The target is a putative acetyltransferase from Enterobacteriaceae. Its binding site lies toward the C-terminus, where a helix, the neighboring strands and their loops present a hydrophobic patch bordered by basic side chains and exposed backbone.

Target sequence: MNRWVFCQNRASREEIVEHFNRCDPLFIASISERIALQDYAQKIVARAWRSEAWQNNTLTGLVAAYYNTQRQQGFITNVSVLPDAQHCGMGSQLLIQSIAHLHSQGVTEINLEVDKNNVSAQRLYLKHGFTFGIANGSKITMTLQREKTT

The starting design is a helical minibinder of 69 residues: SEAEDEAEFQIFARAVRKAKTPQNIARTIYALNRIPSLRKFLDRLLAEARKRGVPDEEVRRLYDKHANQ

Folding the sequences together gives this model.
Amino acid sequence: MNRWVFCQNRASREEIVEHFNRCDPLFIASISERIALQDYAQKIVARAWRSEAWQNNTLTGLVAAYYNTQRQQGFITNVSVLPDAQHCGMGSQLLIQSIAHLHSQGVTEINLEVDKNNVSAQRLYLKHGFTFGIANGSKITMTLQREKTT
Amino acid sequence: SEAEDEAEFQIFARAVRKAKTPQNIARTIYALNRIPSLRKFLDRLLAEARKRGVPDEEVRRLYDKHANQ
């Protein structure tokens, strides 16, 4: 039974860090990796537009995006859902909300990066109209172009 | 179900038709082959690549290159 509450731009840095830690509960971060995670979360809080799913005051899902209205470009920096909430359509719902917001701001091209081995994420992005772009090492850019109404 | 699988295959087929490079065609085929329920559509997706002018041997070479990165 889905008990999610959808919010925008609500989470604190600390709540985002906790969300990331819970997304990979078997990962033990070095001191460097913990500092980097806090810096990443702070950048998201300061600069990203966020689509968030909350359950029992827990940040359960997060899509964070940057955009530049002059260049009409967006970048989805993060798509994450807690393991217990995966396969319930939450990632898709959050992604739809982020794309809709970026489009409302005049963005026509949305980019993201995904690991070449993360087929689950690639499958999700393909469903939403993203296509493969440039590969750089283990990462692949995927792009969504806004189609003109015909 | 079979209908859901077919609908998802059509997503991959569309991605092959929109791909800008033979490398991205191969990446799309690689992703499909990693999904057990969709592997049955591999020959049909290869046919989409052939329609784009990318023969099976080139897909295989690019597929292997992608897998080894």
């Amino acid at each position: 039974m889905n008990r999610w509450v959808f919010c925008q731009n609500r989470a604190s840095r600390e709540e985002i860090v906790e969300h990331f830690n819970r997304c990979d509960p078997l990962f033990i971060a070095s001191i460097s990796e913990r500092i980097a995670l806090q810096d990443y979360a702070q950048k998201i809080v300061a600069r990203a537009w966020r689509s968030e799913a909350w359950q029992n005051n827990t940040l359960t899902g997060l899509v964070a995006a940057y955009y530049n209205t002059q260049r009409q470009q967006g970048f989805i920096t993060n798509v994450s859902v807690l393991p217990d909430a995966q396969h319930c359509g939450m990632g898709s719902q959050l992604l739809i909300q982020s794309i809709a917001h970026l489009h409302s701001q005049g963005v026509t091209e949305i980019n993201l990066e995904v690991d070449k081995n993360n087929v689950s994420a690639q499958r999700l992005y393909l469903k939403h109209g993203f296509t493969f772009g440039i590969a750089n090492g283990s990462k692949i850019t995927m792009t969504l172009q806004r189609e003109k109404t015909t | 179900s079979e209908a859901e699988d077919e609908a998802e295959f059509q997503i991959f087929a569309r991605a092959v038709r929109k791909a800008k490079t033979p490398q991205n065609i191969a990446r799309t085929i690689y992703a499909l082959n990693r999904i057990p329920s969709l592997r049955k559509f591999l020959d049909r997706l290869l046919a989409e690549a052939r329609k784009r002018g990318v023969p099976d041997e080139e897909v295989r070479r690019l597929y292997d290159k992608h897998a080894n990165q």

All structures and binding outcomes described here come from computational prediction, and none has been measured. Residues numbered above 100 belong to the target, and the others to the binder. At the start, binder helix 1 lies against the target's Arg123, Leu126 and Lys127, helix 2 runs from Phe132 to Val119, and the binder's C-terminal end meets Lys116. Each candidate is built on the baseline, the best design so far, and compared with it.

The first candidate carries N24L. In helix 2, Asn24 rests against the target's Phe132 and hydrogen bonds to the backbone of Phe132 and Gly133. The modelled interaction gets much weaker, and the binder has no reliable placement. Leucine is close to asparagine in size but lacks its amide, so the likely cost is the bonding to the target strand.

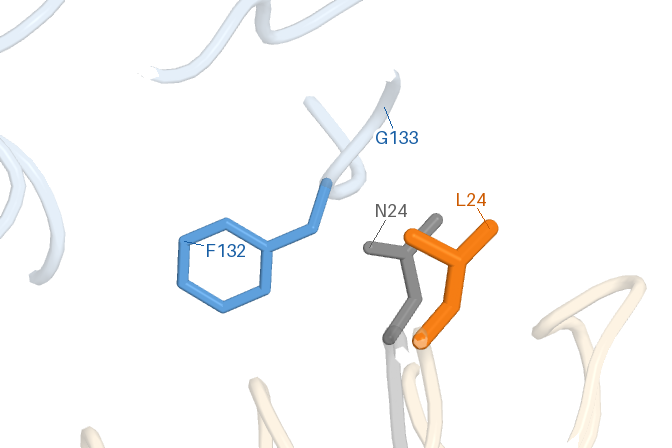
N24L beside target Phe132 and Gly133, with the old side chain in gray, the new one in orange and target residues in blue. Only one of the repeated predictions is pictured each time, with dashes for its possible hydrogen bonds; the text goes by what most predictions agree on, which may be fewer bonds.

Next, E8D is paired with N24E. Glu8 in helix 1 forms a salt bridge with the target's Arg123, while Asn24 holds the strand backbone. The pair is predicted to be strongly deleterious, leaving no trustworthy arrangement to inspect. Aspartate has less reach, and glutamate cannot donate a hydrogen bond as asparagine does; either could matter.

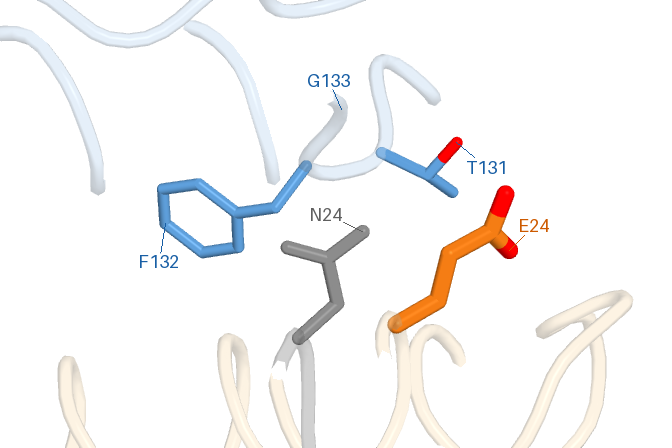
N24E with target Thr131, Phe132 and Gly133.

R34W replaces a helix 2 arginine that leans on the target's Val119. This is predicted to destabilize the complex greatly. Tryptophan still touches Val119, so the contacts do not explain the loss, though a rigid, bulky ring may be hard to accommodate here.

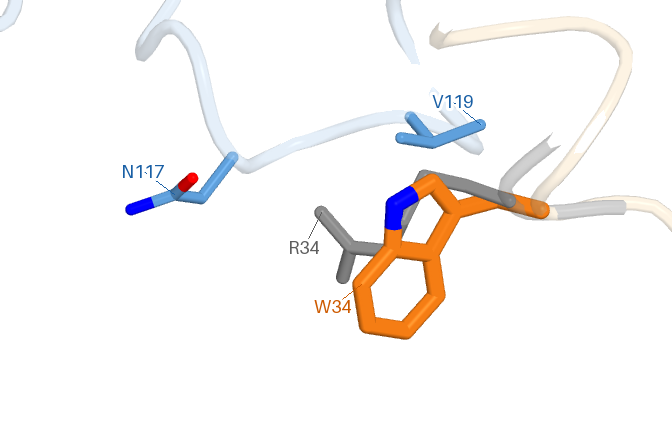
R34W near target Asn117 and Val119.

In helix 1, A15F enlarges an alanine that only grazes the target's Leu126. A much weaker modelled interaction results, with the binder's position uncertain. The gap between the two helices is probably too narrow for a phenyl ring.

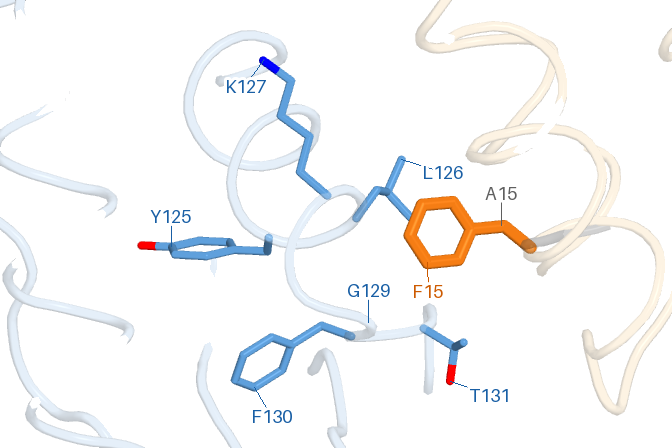
A15F overlaid on the baseline pose, near target Tyr125, Leu126, Lys127 and Thr131.

T28W alters a helix 2 threonine in faint contact with the target's Phe132. The replacement is predicted to be deleterious. Trp28 reaches Leu126, Thr131, Phe132 and Met142, and Glu8 gains a salt bridge to Lys127, but Ile11 leaves Lys127 and Lys18 leaves Thr131. The ring seems to make its contacts at the price of displacing helix 1.

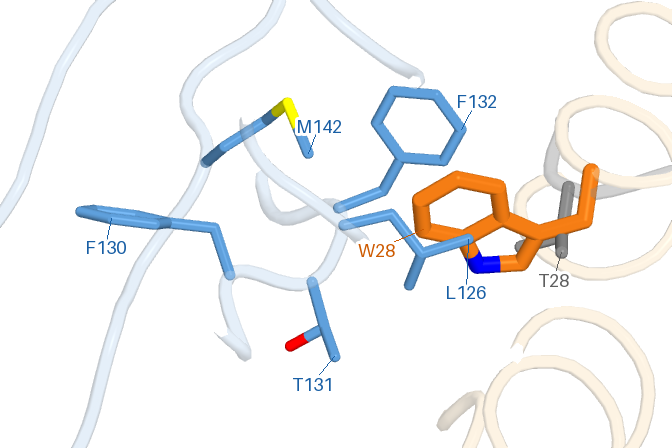
T28W among target Leu126, Thr131, Phe132 and Met142.

N24Q adds a methylene to the binder asparagine that bonds to the backbone of Phe132 and Gly133. The complex is predicted to be far less stable. Gln24 touches both residues but bonds to neither. A new hydrogen bond from Arg27 to the Gly133 backbone and extra packing by Ala31 and His66 do not compensate, suggesting that the amide's reach matters as well as its chemistry.

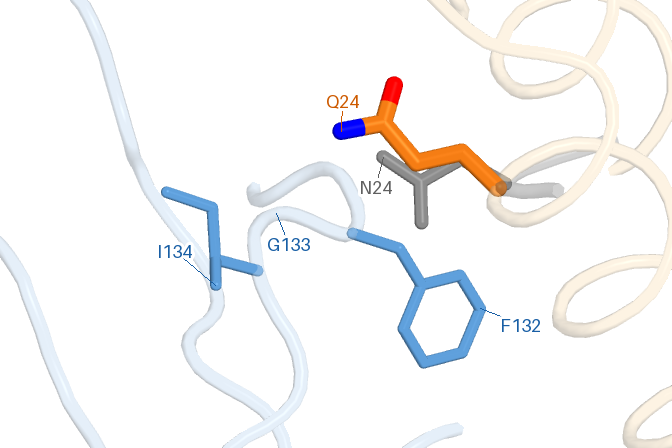
N24Q alongside target Phe132, Gly133 and Ile134.

Another candidate combines N24F and R27D, at helix 2 positions that both contact the target's Phe132. The modelled interaction weakens sharply. Phe24 spreads over Phe132, Gly133 and Ile134 without the backbone bonds, and Asp27 stays on Phe132. Ala31 gains contact there, while Lys18 and His66 lose packing. The result fits a need for Asn24, although the charge reversal may contribute.

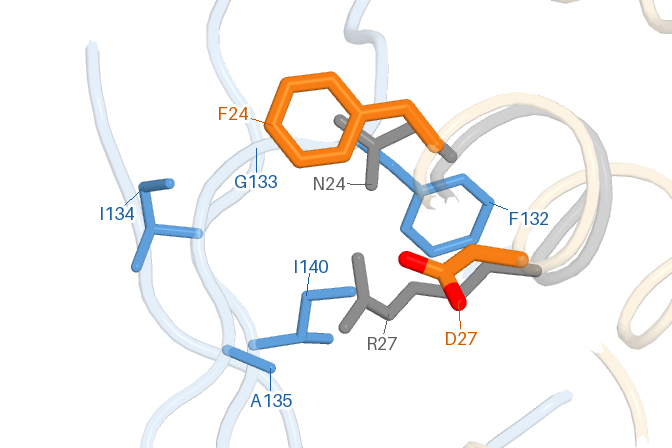
N24F and R27D facing target Phe132, Gly133, Ile134 and Ile140.

H66A trims a helix 4 histidine that lies against the target's Lys116 and bonds to it through its own backbone. The prediction is a less stable complex. Ala66 keeps no consistent contact, and Asn24 loses its Phe132 packing and Gly133 bond, while Arg34 gains bonds to Lys116 and Asn117. The histidine may help set how the whole binder sits.

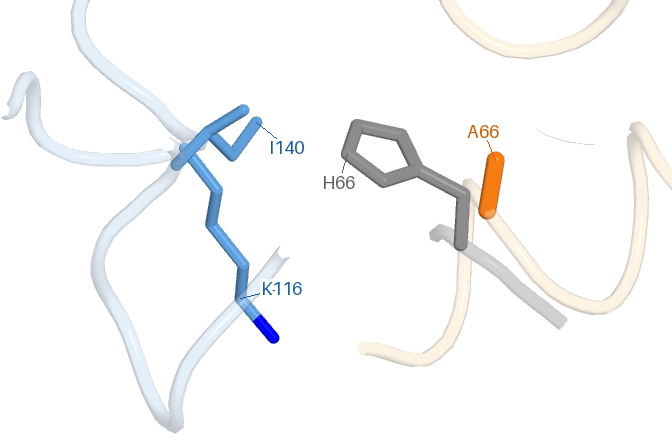
H66A near target Lys116 and Ile140.

With A31W, the change falls on a helix 2 alanine that just brushes the target's Val119 and Gln122. It is predicted to be highly deleterious, and no dependable binding geometry emerges. Whatever room lies beside Ala31 is probably too small for an indole.

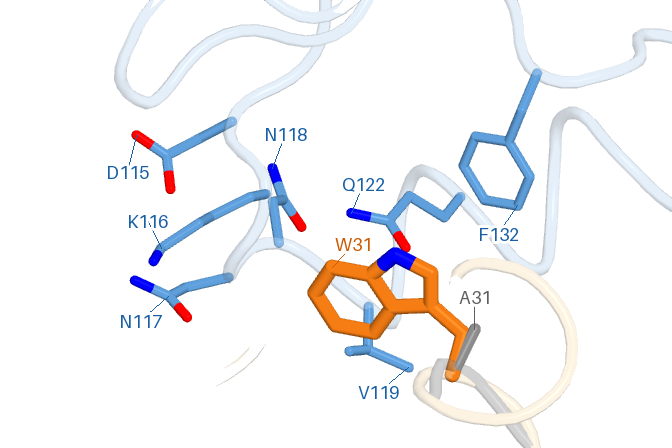
A31W overlaid on the baseline pose, near target Asn117, Val119, Gln122 and Phe132.

K18E and R27M come together. Lys18 in helix 1 touches the target's Thr131 and forms a salt bridge with Glu147, and Arg27 lies on Phe132. The modelled interaction gets much stronger, and both replacements enter the baseline. Met27 contacts Phe132 and Ala135, His66 gains Ile140, and Asn24 gives up its bond to Phe132 but keeps the one to Gly133. Glu18 sits near the like charge of Glu147, which looks unfavorable. A flexible, nonpolar methionine on a hydrophobic surface is thus a plausible explanation, but neither replacement is tested alone.

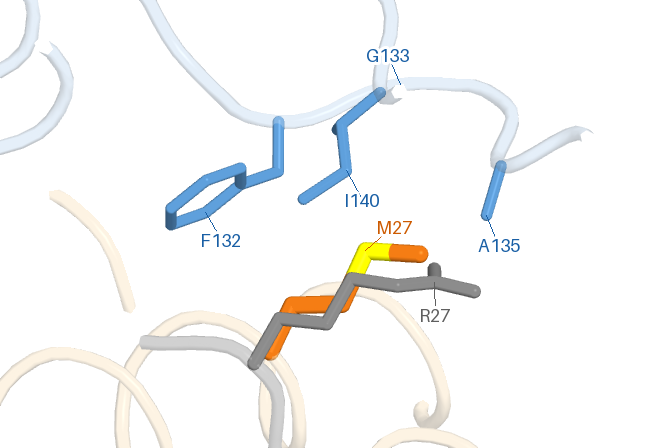
R27M with target Phe132, Gly133, Ala135 and Ile140.

On this baseline, I11R is combined with R34G. Ile11 in helix 1 sits against the target's Leu126 and Lys127, while Arg34 touches Val119 and now bonds to Asn117. Together they are predicted to destabilize the complex severely. Arg11 retains only Lys127, Gly34 scarcely reaches Val119, and His66 loses Ile140. Lost hydrophobic cover, a positive charge beside Lys127 and a helix loosened by glycine are all possible causes.

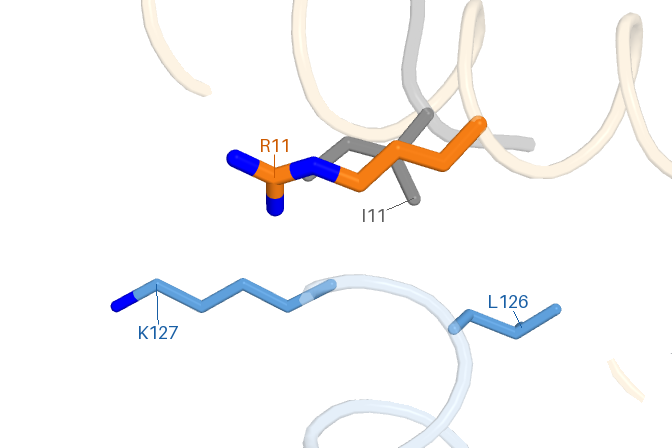
I11R next to target Leu126 and Lys127.

Q69E changes the binder's terminal residue, whose backbone hydrogen bonds to the target's Lys116. It is predicted to be neutral and is not carried forward. Glu69 makes the same bond, presumably because a main-chain contact asks little of the side chain.

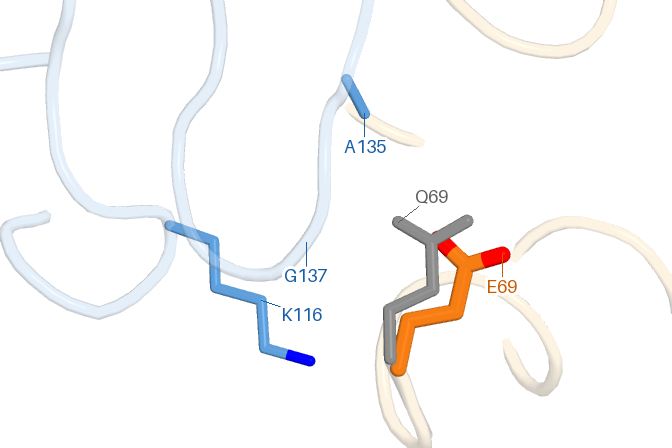
Q69E near target Lys116, Ala135 and Gly137.

A31L replaces the helix 2 alanine that sits at the edge of contact with the target's Val119, Gln122 and Phe132. This is predicted to be beneficial, and the candidate becomes the baseline. Leu31 settles against Val119 and Gln122. Set beside the tryptophan result, this suggests a modest space that a medium aliphatic side chain can fill without crowding.

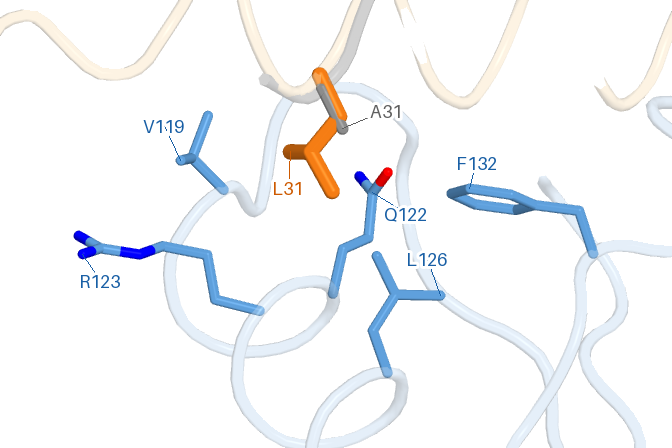
A31L among target Val119, Gln122, Leu126 and Phe132.

M27Y and I35Y introduce two tyrosines. Met27 now rests on the target's Phe132 and Ile140, and Ile35, in the loop after helix 2, on Val119 and Arg123. The modelled interaction becomes far weaker. Both rings keep those partners, and Tyr35 adds bonds to the backbone of Val119 and Ser120. However, Arg34 loses Asn117, His66 loses Ile140 and Ala67 loses its backbone bond to Lys116. Bulk at either position may lever helix 4 away.

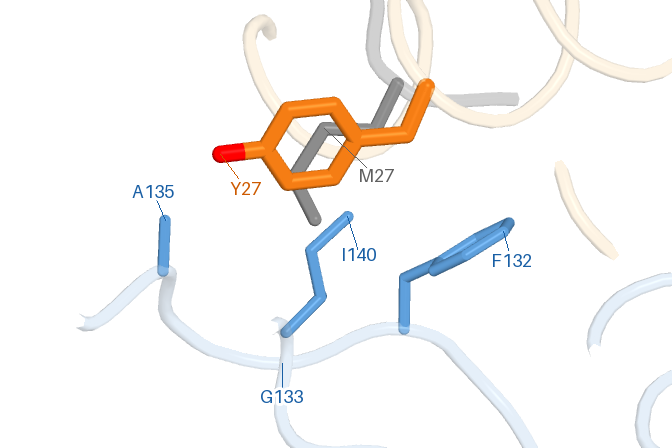
M27Y with target Phe132, Gly133, Ala135 and Ile140.

A15L is then paired with N24L. Ala15 lightly touches the target's Leu126, and Asn24 contacts Phe132 and bonds to the Gly133 backbone. The predicted effect is strongly deleterious, and the binder cannot be placed with confidence. Losing the amide may suffice, given the earlier N24L result, so the effect of Leu15 remains unknown.

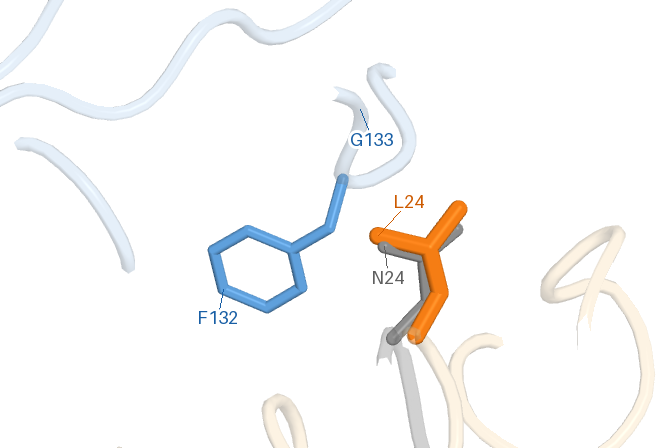
N24L overlaid on the baseline pose, beside target Phe132 and Gly133.

R34E reverses the charge of the binder arginine that bonds to Asn117 and leans on Val119. The modelled interaction is essentially unchanged, and the baseline stands. Glu34 keeps the Val119 contact without the hydrogen bond, so neither that bond nor the positive charge appears essential.

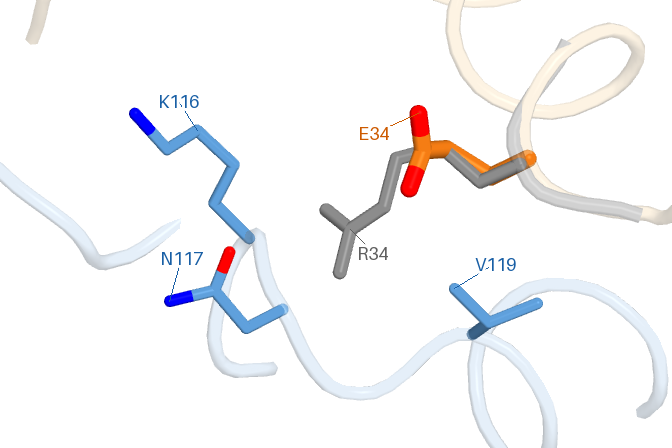
R34E near target Lys116, Asn117 and Val119.

E8M and A67I alter opposite ends of the binder chain. Glu8 pairs with the target's Arg123, and the backbone of Ala67 in helix 4 bonds to Lys116. A large destabilization is predicted. Met8 touches Arg123 but cannot form a salt bridge, and Ile67 hardly meets Lys116. Each replacement removes a polar link to a basic residue, and their shares of the loss cannot be separated.

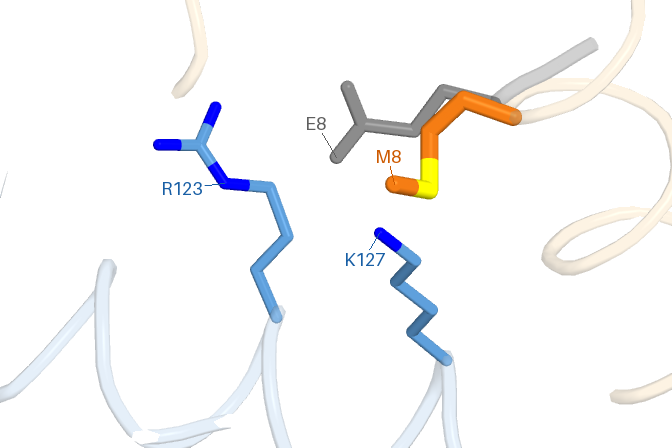
E8M facing target Arg123 and Lys127.

I35K puts a charge at the loop position that covers the target's Val119 and Arg123. The modelled interaction gets weaker. Lys35 loses Val119 and lies close to the positive Arg123, and Arg34 loses its Asn117 bond. Repulsion and lost hydrophobic contact probably outweigh the new packing by Phe12, Ala15 and Leu31.

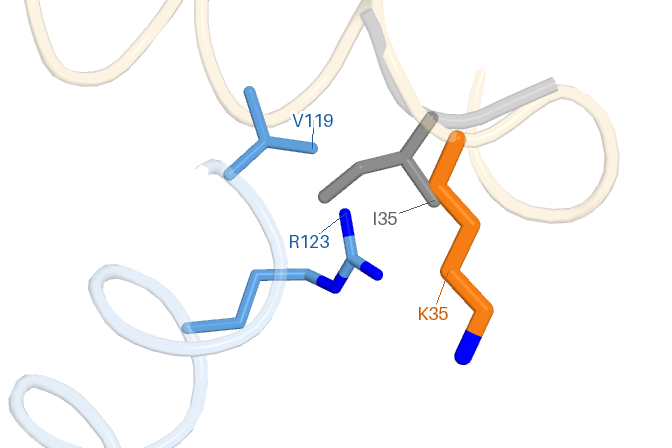
I35K beside target Val119 and Arg123.

R34Q substitutes an amide for the arginine that contacts the target's Asn117 and Val119. The replacement is predicted to be neutral, so the baseline keeps arginine. Gln34 stays on Val119 without bonding to Asn117, and binder Tyr30 picks up Lys116. As with glutamate, a flexible side chain that reaches Val119 seems sufficient.

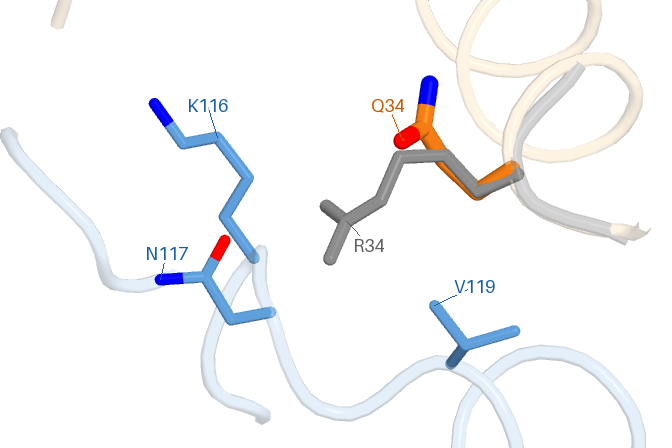
R34Q with target Lys116, Asn117 and Val119.

The best design overall carries K18E, R27M and A31L. Its modelled interaction is much stronger than that of the starting design, and its interface is predicted with confidence.

Final sequence: SEAEDEAEFQIFARAVREAKTPQNIAMTIYLLNRIPSLRKFLDRLLAEARKRGVPDEEVRRLYDKHANQ

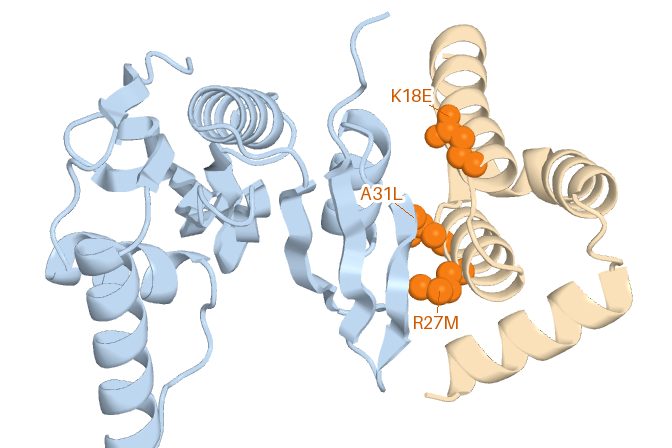
The whole final complex, with the target in pale blue, the binder in pale orange and the side chains changed by K18E, R27M and A31L as orange spheres.

The predictions favor a binder that covers this target's hydrophobic patch with medium nonpolar side chains: Met27 on Phe132 and Ile140, Leu31 on Val119 and Gln122, and Ile35 on Val119 and Arg123, with Ile11 and Phe12 over Leu126. The benefit of Leu31 is seen on its own, whereas Met27 is supported only together with Glu18. Position 24 favors asparagine, whose short amide reaches the Gly133 backbone, and position 66 favors histidine over alanine beside Lys116. The Glu8 salt bridge to Arg123 and the Ala67 backbone bond to Lys116 seem worth keeping, although the evidence comes from paired replacements. Position 34 accepts arginine, glutamate or glutamine, and position 69 glutamine or glutamate.

The predictions disfavor replacing Asn24, placing a positive charge at position 35 beside Arg123, and introducing large aromatic rings at positions 15, 28, 31 or 34. On this surface, added contacts appear to help only when the rest of the binder can stay seated.